The binder, a nanobody, covered a largely hydrophobic patch formed by two helices and their adjoining loops on a DUF2835 domain-containing protein from Gammaproteobacteria.

Target sequence: MSSGQSFLIVDISISAEELIKLYRGSANQVRATARDGRVVRFPARILQPFVTRSGVQGSFRIIFDGHHKFQKIERL

Starting nanobody: QLQLVESGGGLVQAGGSMRLSCAASGSIDNALMGWHRQAPGKQRELVAAIFLEATRYDDSVKGRFTISRDNTKNTVYLQMNSLKVEDTAVYYCARSRGVFDPEFYWGQGTQVTVSS

All structures and effects on binding were computed, and none was measured. Numbering runs sequentially along each chain and follows no antibody scheme.

At the start, target Tyr23 lay among binder Leu32, His36, Leu46, Ala49, Ser96 and Phe104, with a hydrogen bond to His36. The nanobody's CDR2 covered target Ala16, Glu17 and Ile20 and reached Arg53, while Phe100 of CDR3 sat between the two helices. This design was the first lead.

The first design combined Ala49Phe, Ile50Trp and Leu52Asp, and in the model it seemed to bind less strongly than the current lead. In CDR2, Ala49 had rested against target Ile20 and Tyr23, Ile50 had grazed Ile20, and Leu52 had met Arg53. The variant could not be placed reliably, so crowding by the new aromatic rings was only a plausible explanation.

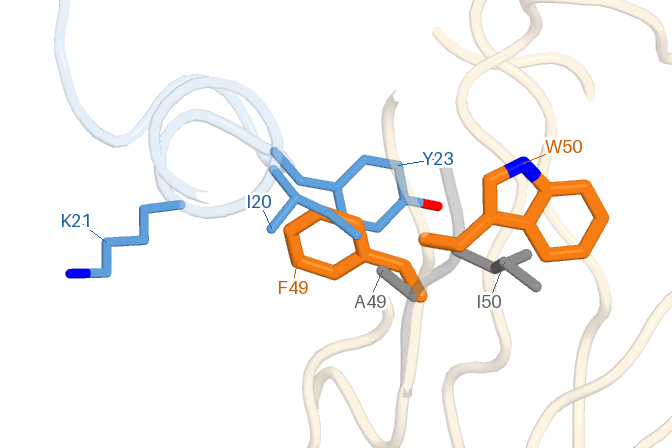
Ala49Phe and Ile50Trp overlaid on the earlier pose near target Ile20, Lys21 and Tyr23, with old side chains gray, new ones orange and target residues blue. Throughout, dashed lines are the polar contacts of just the one model drawn; a bond that most other predictions lack is treated as absent in the text.

For Gly34Thr, the prediction was impaired binding. Gly34, in CDR1, had lain just within reach of target Tyr23, and with threonine no dependable arrangement of the complex emerged. A branched side chain may have taken space that the tyrosine needed.

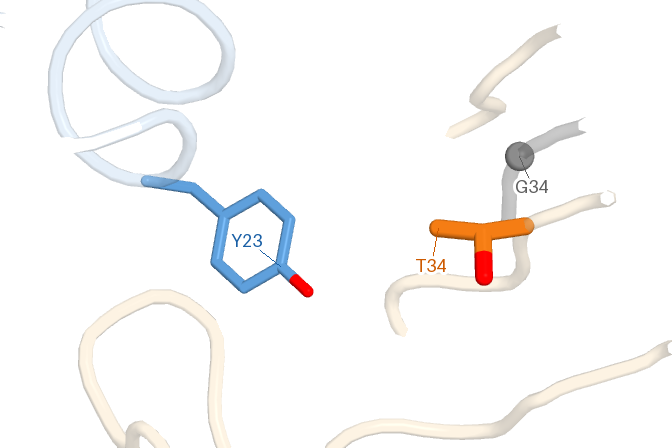
Gly34Thr beside target Tyr23.

Arg56Leu was predicted to leave the nanobody about as able to bind as before. This CDR2 arginine had leaned on target Ile20, and leucine kept that contact while also reaching Arg24. An aliphatic stretch apparently served with or without a charge. The change was not kept.

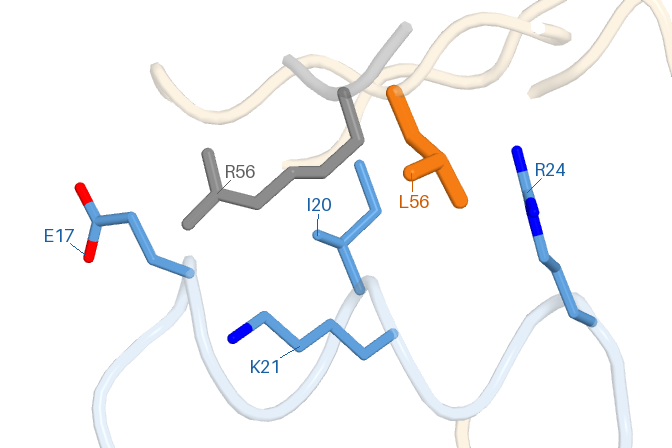
Arg56Leu with target Glu17, Ile20, Lys21 and Arg24.

With Phe51Ile, Ser96Tyr and Phe100Leu, the binder was expected to bind less tightly. Phe51 had covered target Ala16 and Ile20, Ser96 had touched Tyr23, and Phe100 had filled a pocket lined by Leu19, Leu22, Ala44, Arg45, Leu47, Gln48 and Val51. Shrinking both aromatics could have left gaps, but the new complex was too uncertain to read, and no change was isolated.

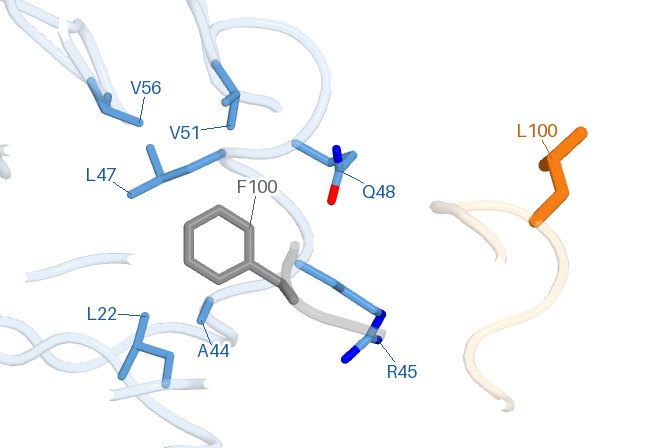
Phe100Leu overlaid on the earlier pose among target Leu22, Ala44, Leu47, Gln48 and Val51.

The binder with Asn30Gln roughly matched the current lead in predicted binding and was set aside. Asn30, in CDR1, had skimmed target Arg53, and the longer amide only brushed Thr52 and Arg53. Elsewhere, binder Arg56 gained a hydrogen bond to the backbone of target Tyr23, without evident benefit.

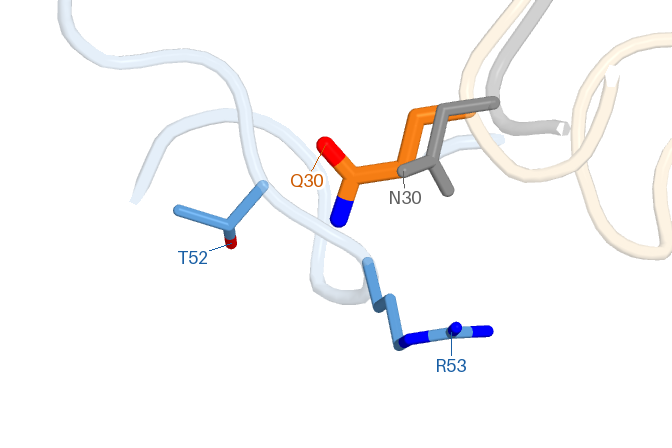
Asn30Gln near target Thr52 and Arg53.

In the design carrying Val99Leu and Phe100Ile, computed binding was diminished. Both CDR3 residues had made backbone hydrogen bonds to target Gln48, with Val99 against Leu19 and Phe100 between the helices. The model offered no trustworthy placement afterward, though isoleucine may have been a poor substitute for a broad, flat ring.

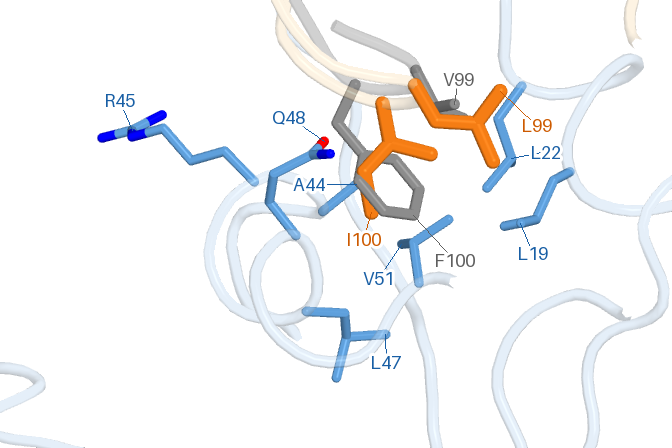
Val99Leu and Phe100Ile among target Leu19, Leu22, Ala44, Leu47 and Gln48.

The Leu52Ala variant seemed, in the model, to bind more strongly, and it became the current lead. Alanine kept this CDR2 position in contact with target Arg53, while framework Leu46 lost touch with target Arg24. The contacts did not explain the gain, although a small side chain may have fitted more easily beside the arginine.

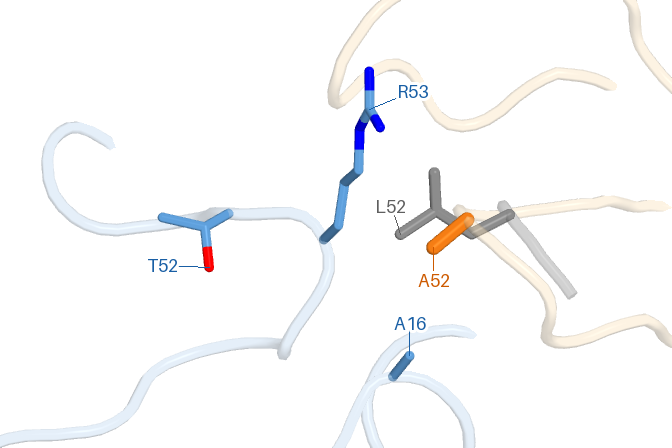
Leu52Ala with target Ala16, Thr52 and Arg53.

When Arg56Leu was made on this new background, the prediction was essentially unaltered binding. Leucine again touched target Ile20 and added Arg24, which regained binder Leu46 as a neighbor but lost Phe104. These exchanges appeared to matter little, and Arg56 stayed.

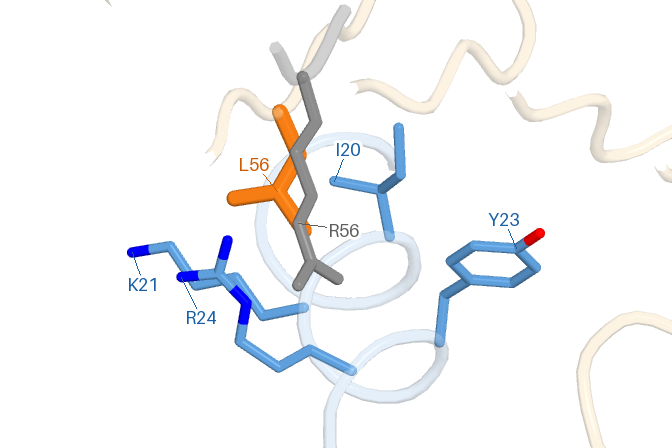
Arg56Leu with target Ile20, Lys21, Tyr23 and Arg24.

Ala52Ile with Phe104Arg was predicted to leave the nanobody less able to bind. Isoleucine still met target Arg53. In CDR3, Phe104 had lain against target Tyr23 and Arg24, whereas arginine kept only Tyr23, hydrogen bonding to its side chain and backbone. Binder Arg56 gained a hydrogen bond to the backbone of target Lys21 but came close to the positive Arg24. Repulsion, the lost ring or renewed bulk at position 52 could each have outweighed the new bonds.

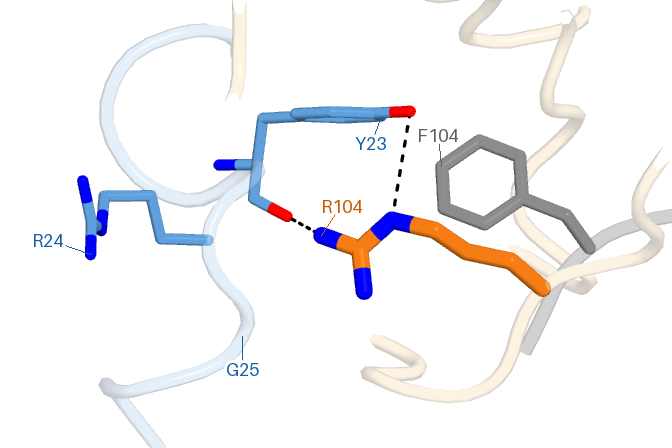
Phe104Arg beside target Tyr23, Arg24 and Gly25.

With Asn30Leu, Ser96Lys and Phe104Leu, the binder was expected to bind more tightly, and all three changes passed into the current lead. Leu30 settled against target Thr52 and Arg53, which asparagine had only grazed. Ser96 had by then no stable contact, but lysine lay along target Tyr23 and hydrogen bonded to the backbone of Leu22 and Gly25. Leu104 kept Tyr23 without Arg24, while binder Leu46 and Pro102 picked up target Arg24 and Ser26, respectively. A long side chain ending in an amine suits exposed backbone carbonyls, though its share of the gain could not be separated.

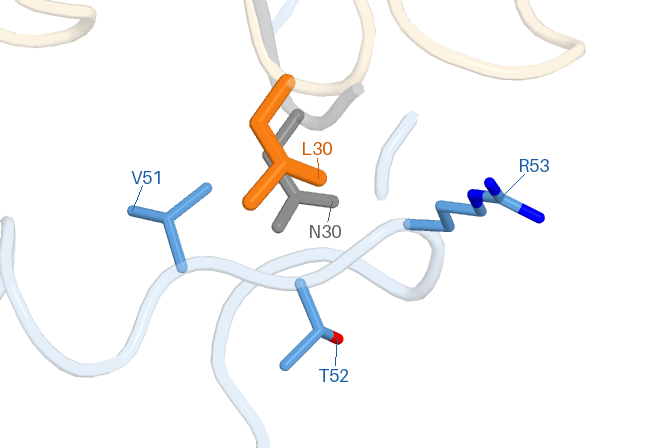
Asn30Leu beside target Val51, Thr52 and Arg53.

The binder with Ala54Leu and Leu104Phe was predicted to outbind the current lead, and replaced it. In CDR2, Leu54 met target Ala16, Glu17 and Ile20, just as alanine had, and the restored Phe104 met Tyr23, just as leucine had. Binder Ala49 lost contact with target Ile20. The larger side chains perhaps covered the same partners more fully, but either change might have carried the improvement.

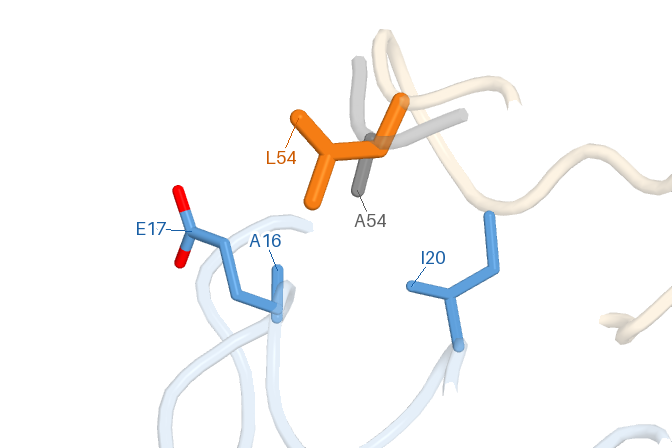
Ala54Leu against target Ala16, Glu17 and Ile20.

In the design combining Leu30Asn, Leu54Ala and Phe104Ile, computed binding was diminished. Asn30 traded leucine's packing against target Arg53 for hydrogen bonds to the backbone of Val51 and Arg53, and binder Asp29 lost its salt bridge to Arg53. Ala54 kept the same neighbors with less bulk, while Ile104 no longer held target Tyr23. The new polar contacts apparently did not make up for these losses.

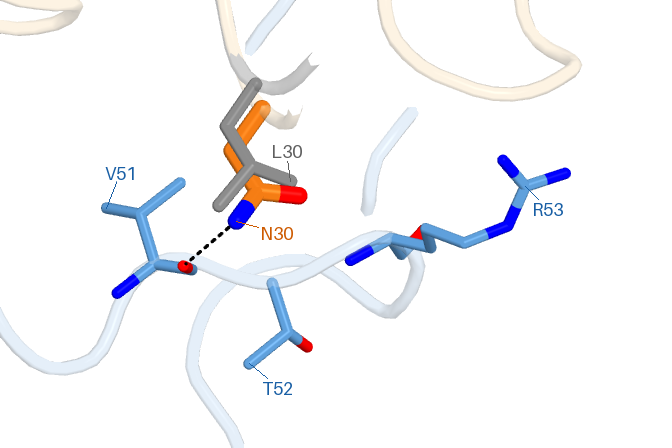
Leu30Asn beside target Val51, Thr52 and Arg53.

The variant with Arg56Ile and Ala94Tyr seemed, in the model, to bind less strongly. Ile56 kept target Ile20 and added Tyr23, while Tyr94, at the base of CDR3, only skimmed Tyr23, as alanine had. Binder Phe100 gained contact with target Gln48 and Val56, but framework His36 lost both its hydrogen bond and its packing with Tyr23, and Leu46 left Arg24. Disturbing the tyrosine's seat was a likely cost.

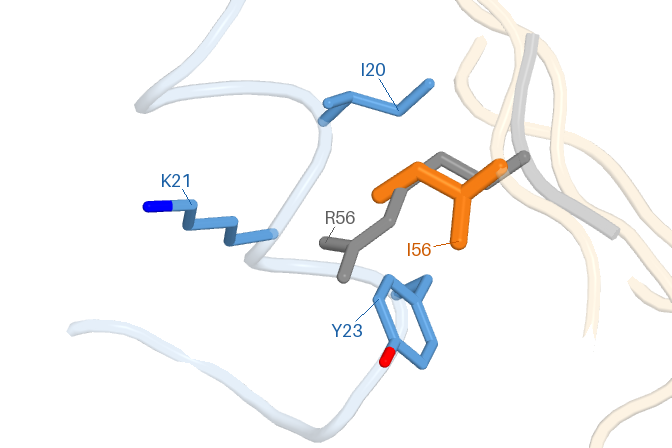
Arg56Ile with target Ile20, Lys21 and Tyr23.

For Gly98Ser, the model returned impaired binding. This CDR3 glycine had lightly touched target Gln48, and serine made fuller contact, so the contacts alone gave no reason for the decline. Glycine may have allowed a loop conformation that serine adopted less easily.

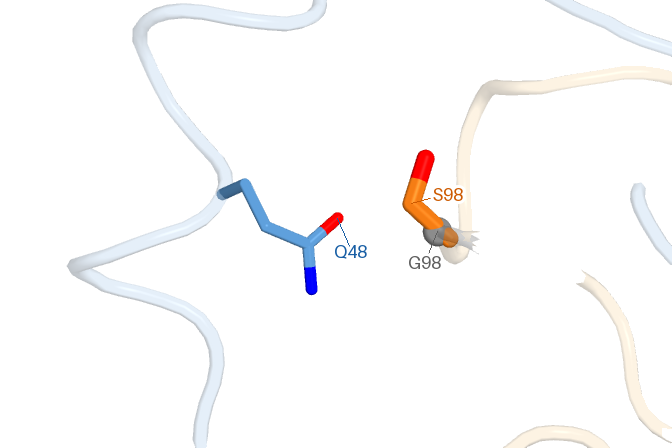
Gly98Ser next to target Gln48.

Leu30Trp was predicted to leave the nanobody about equally able to bind. The indole kept target Thr52 and Arg53 and extended to Val51, while the salt bridge to target Arg53 passed from binder Asp29 to binder Glu53. This site seemed to accept extra bulk without rewarding it, and Leu30 remained.

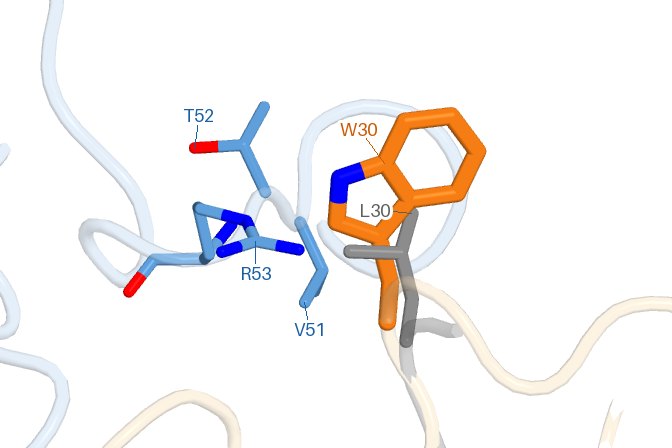
Leu30Trp beside target Val51, Thr52 and Arg53.

With Leu32Val, the binder was expected to bind less tightly. Leu32, in CDR1, had spanned target Ile20, Leu22 and Tyr23 in the current lead, but valine reached only Tyr23. A new contact between binder Phe51 and target Arg53 did not compensate, which suggested that leucine's length mattered against this helix.

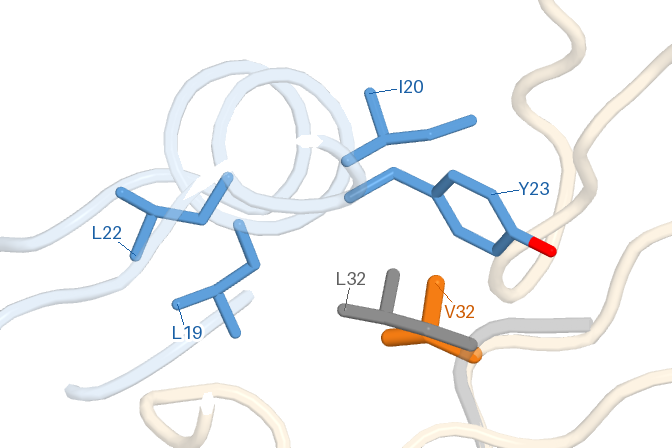
Leu32Val among target Leu19, Ile20, Leu22 and Tyr23.

The binder with Leu54Phe and Val99Leu fell far short of the current lead in predicted binding. Phe54 kept target Ala16 and Glu17 but lost Ile20. Leu99 kept Gln48, Val51 and its backbone hydrogen bond but lost Leu19. Each larger residue thus gave up a hydrophobic partner on the same helix, pointing to a poor match of shape at one position or both.

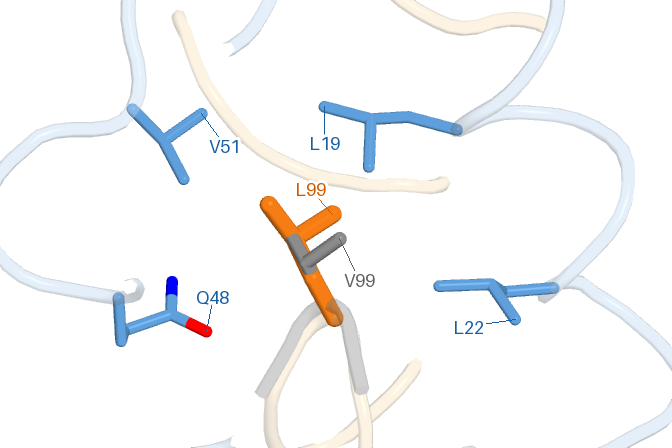
Val99Leu among target Leu19, Leu22, Gln48 and Val51.

In the design carrying Gly34Ile, Leu54Arg and Phe100Ile, computed binding was greatly diminished. Ile34 pressed against target Tyr23, as did binder Arg56, while His36 lost its hold on that tyrosine and Leu46 left Arg24. Arg54 retained target Ala16 and Ile20 and formed a salt bridge with Glu17. Ile100 stayed in the pocket but lost Leu19, and its backbone bonded to target Gln48, whereas Phe100 in the current lead had bonded to Ala27. Crowding at the tyrosine and an underfilled pocket were both plausible causes.

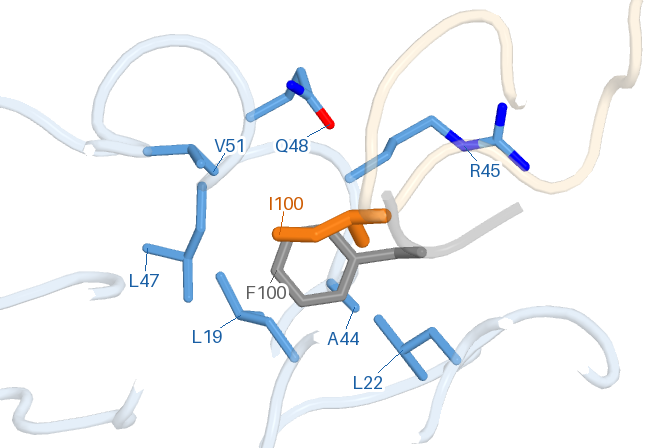
Phe100Ile among target Leu19, Leu22, Ala44, Leu47 and Gln48.

The best design overall was the one produced by Ala54Leu and Leu104Phe, and its predicted binding was far better than that of the start. It carried Asn30Leu, Leu52Ala, Ala54Leu and Ser96Lys, with position 104 back at phenylalanine, and its interface was modelled with confidence.

Final nanobody: QLQLVESGGGLVQAGGSMRLSCAASGSIDLALMGWHRQAPGKQRELVAAIFAELTRYDDSVKGRFTISRDNTKNTVYLQMNSLKVEDTAVYYCARKRGVFDPEFYWGQGTQVTVSS

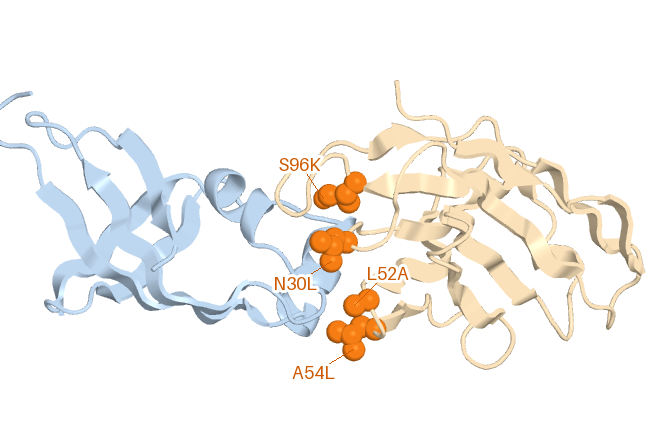
The whole final complex, with the target pale blue, the binder pale orange and the side chains that differ from the start as orange spheres.

Taken together, the predictions favored a binder that enclosed target Tyr23 without crowding it. Binder Leu32, Leu46, Ala49 and Phe104 supplied nonpolar walls, His36 a hydrogen bond and Gly34 room, while Lys96 reached past the ring to the target backbone. The other anchor was an aromatic Phe100 between the helices, preceded by a flexible Gly98 and a compact Val99, although positions 99 and 100 were only ever changed alongside others.

Over target Ala16 and Ile20, the favored designs placed Phe51 and a medium-sized aliphatic Leu54. Beside target Arg53 they placed a small Ala52, with Asp29 as a charged partner. Binder positions 30 and 56 were more forgiving, accepting tryptophan and leucine, respectively. The predictions argued against adding side chains at Gly34 or Gly98 and against shortening Leu32. Less directly, they also disfavored losing the ring at position 100, enlarging Val99, or giving up well-fitted hydrophobic contact for an extra hydrogen bond or salt bridge.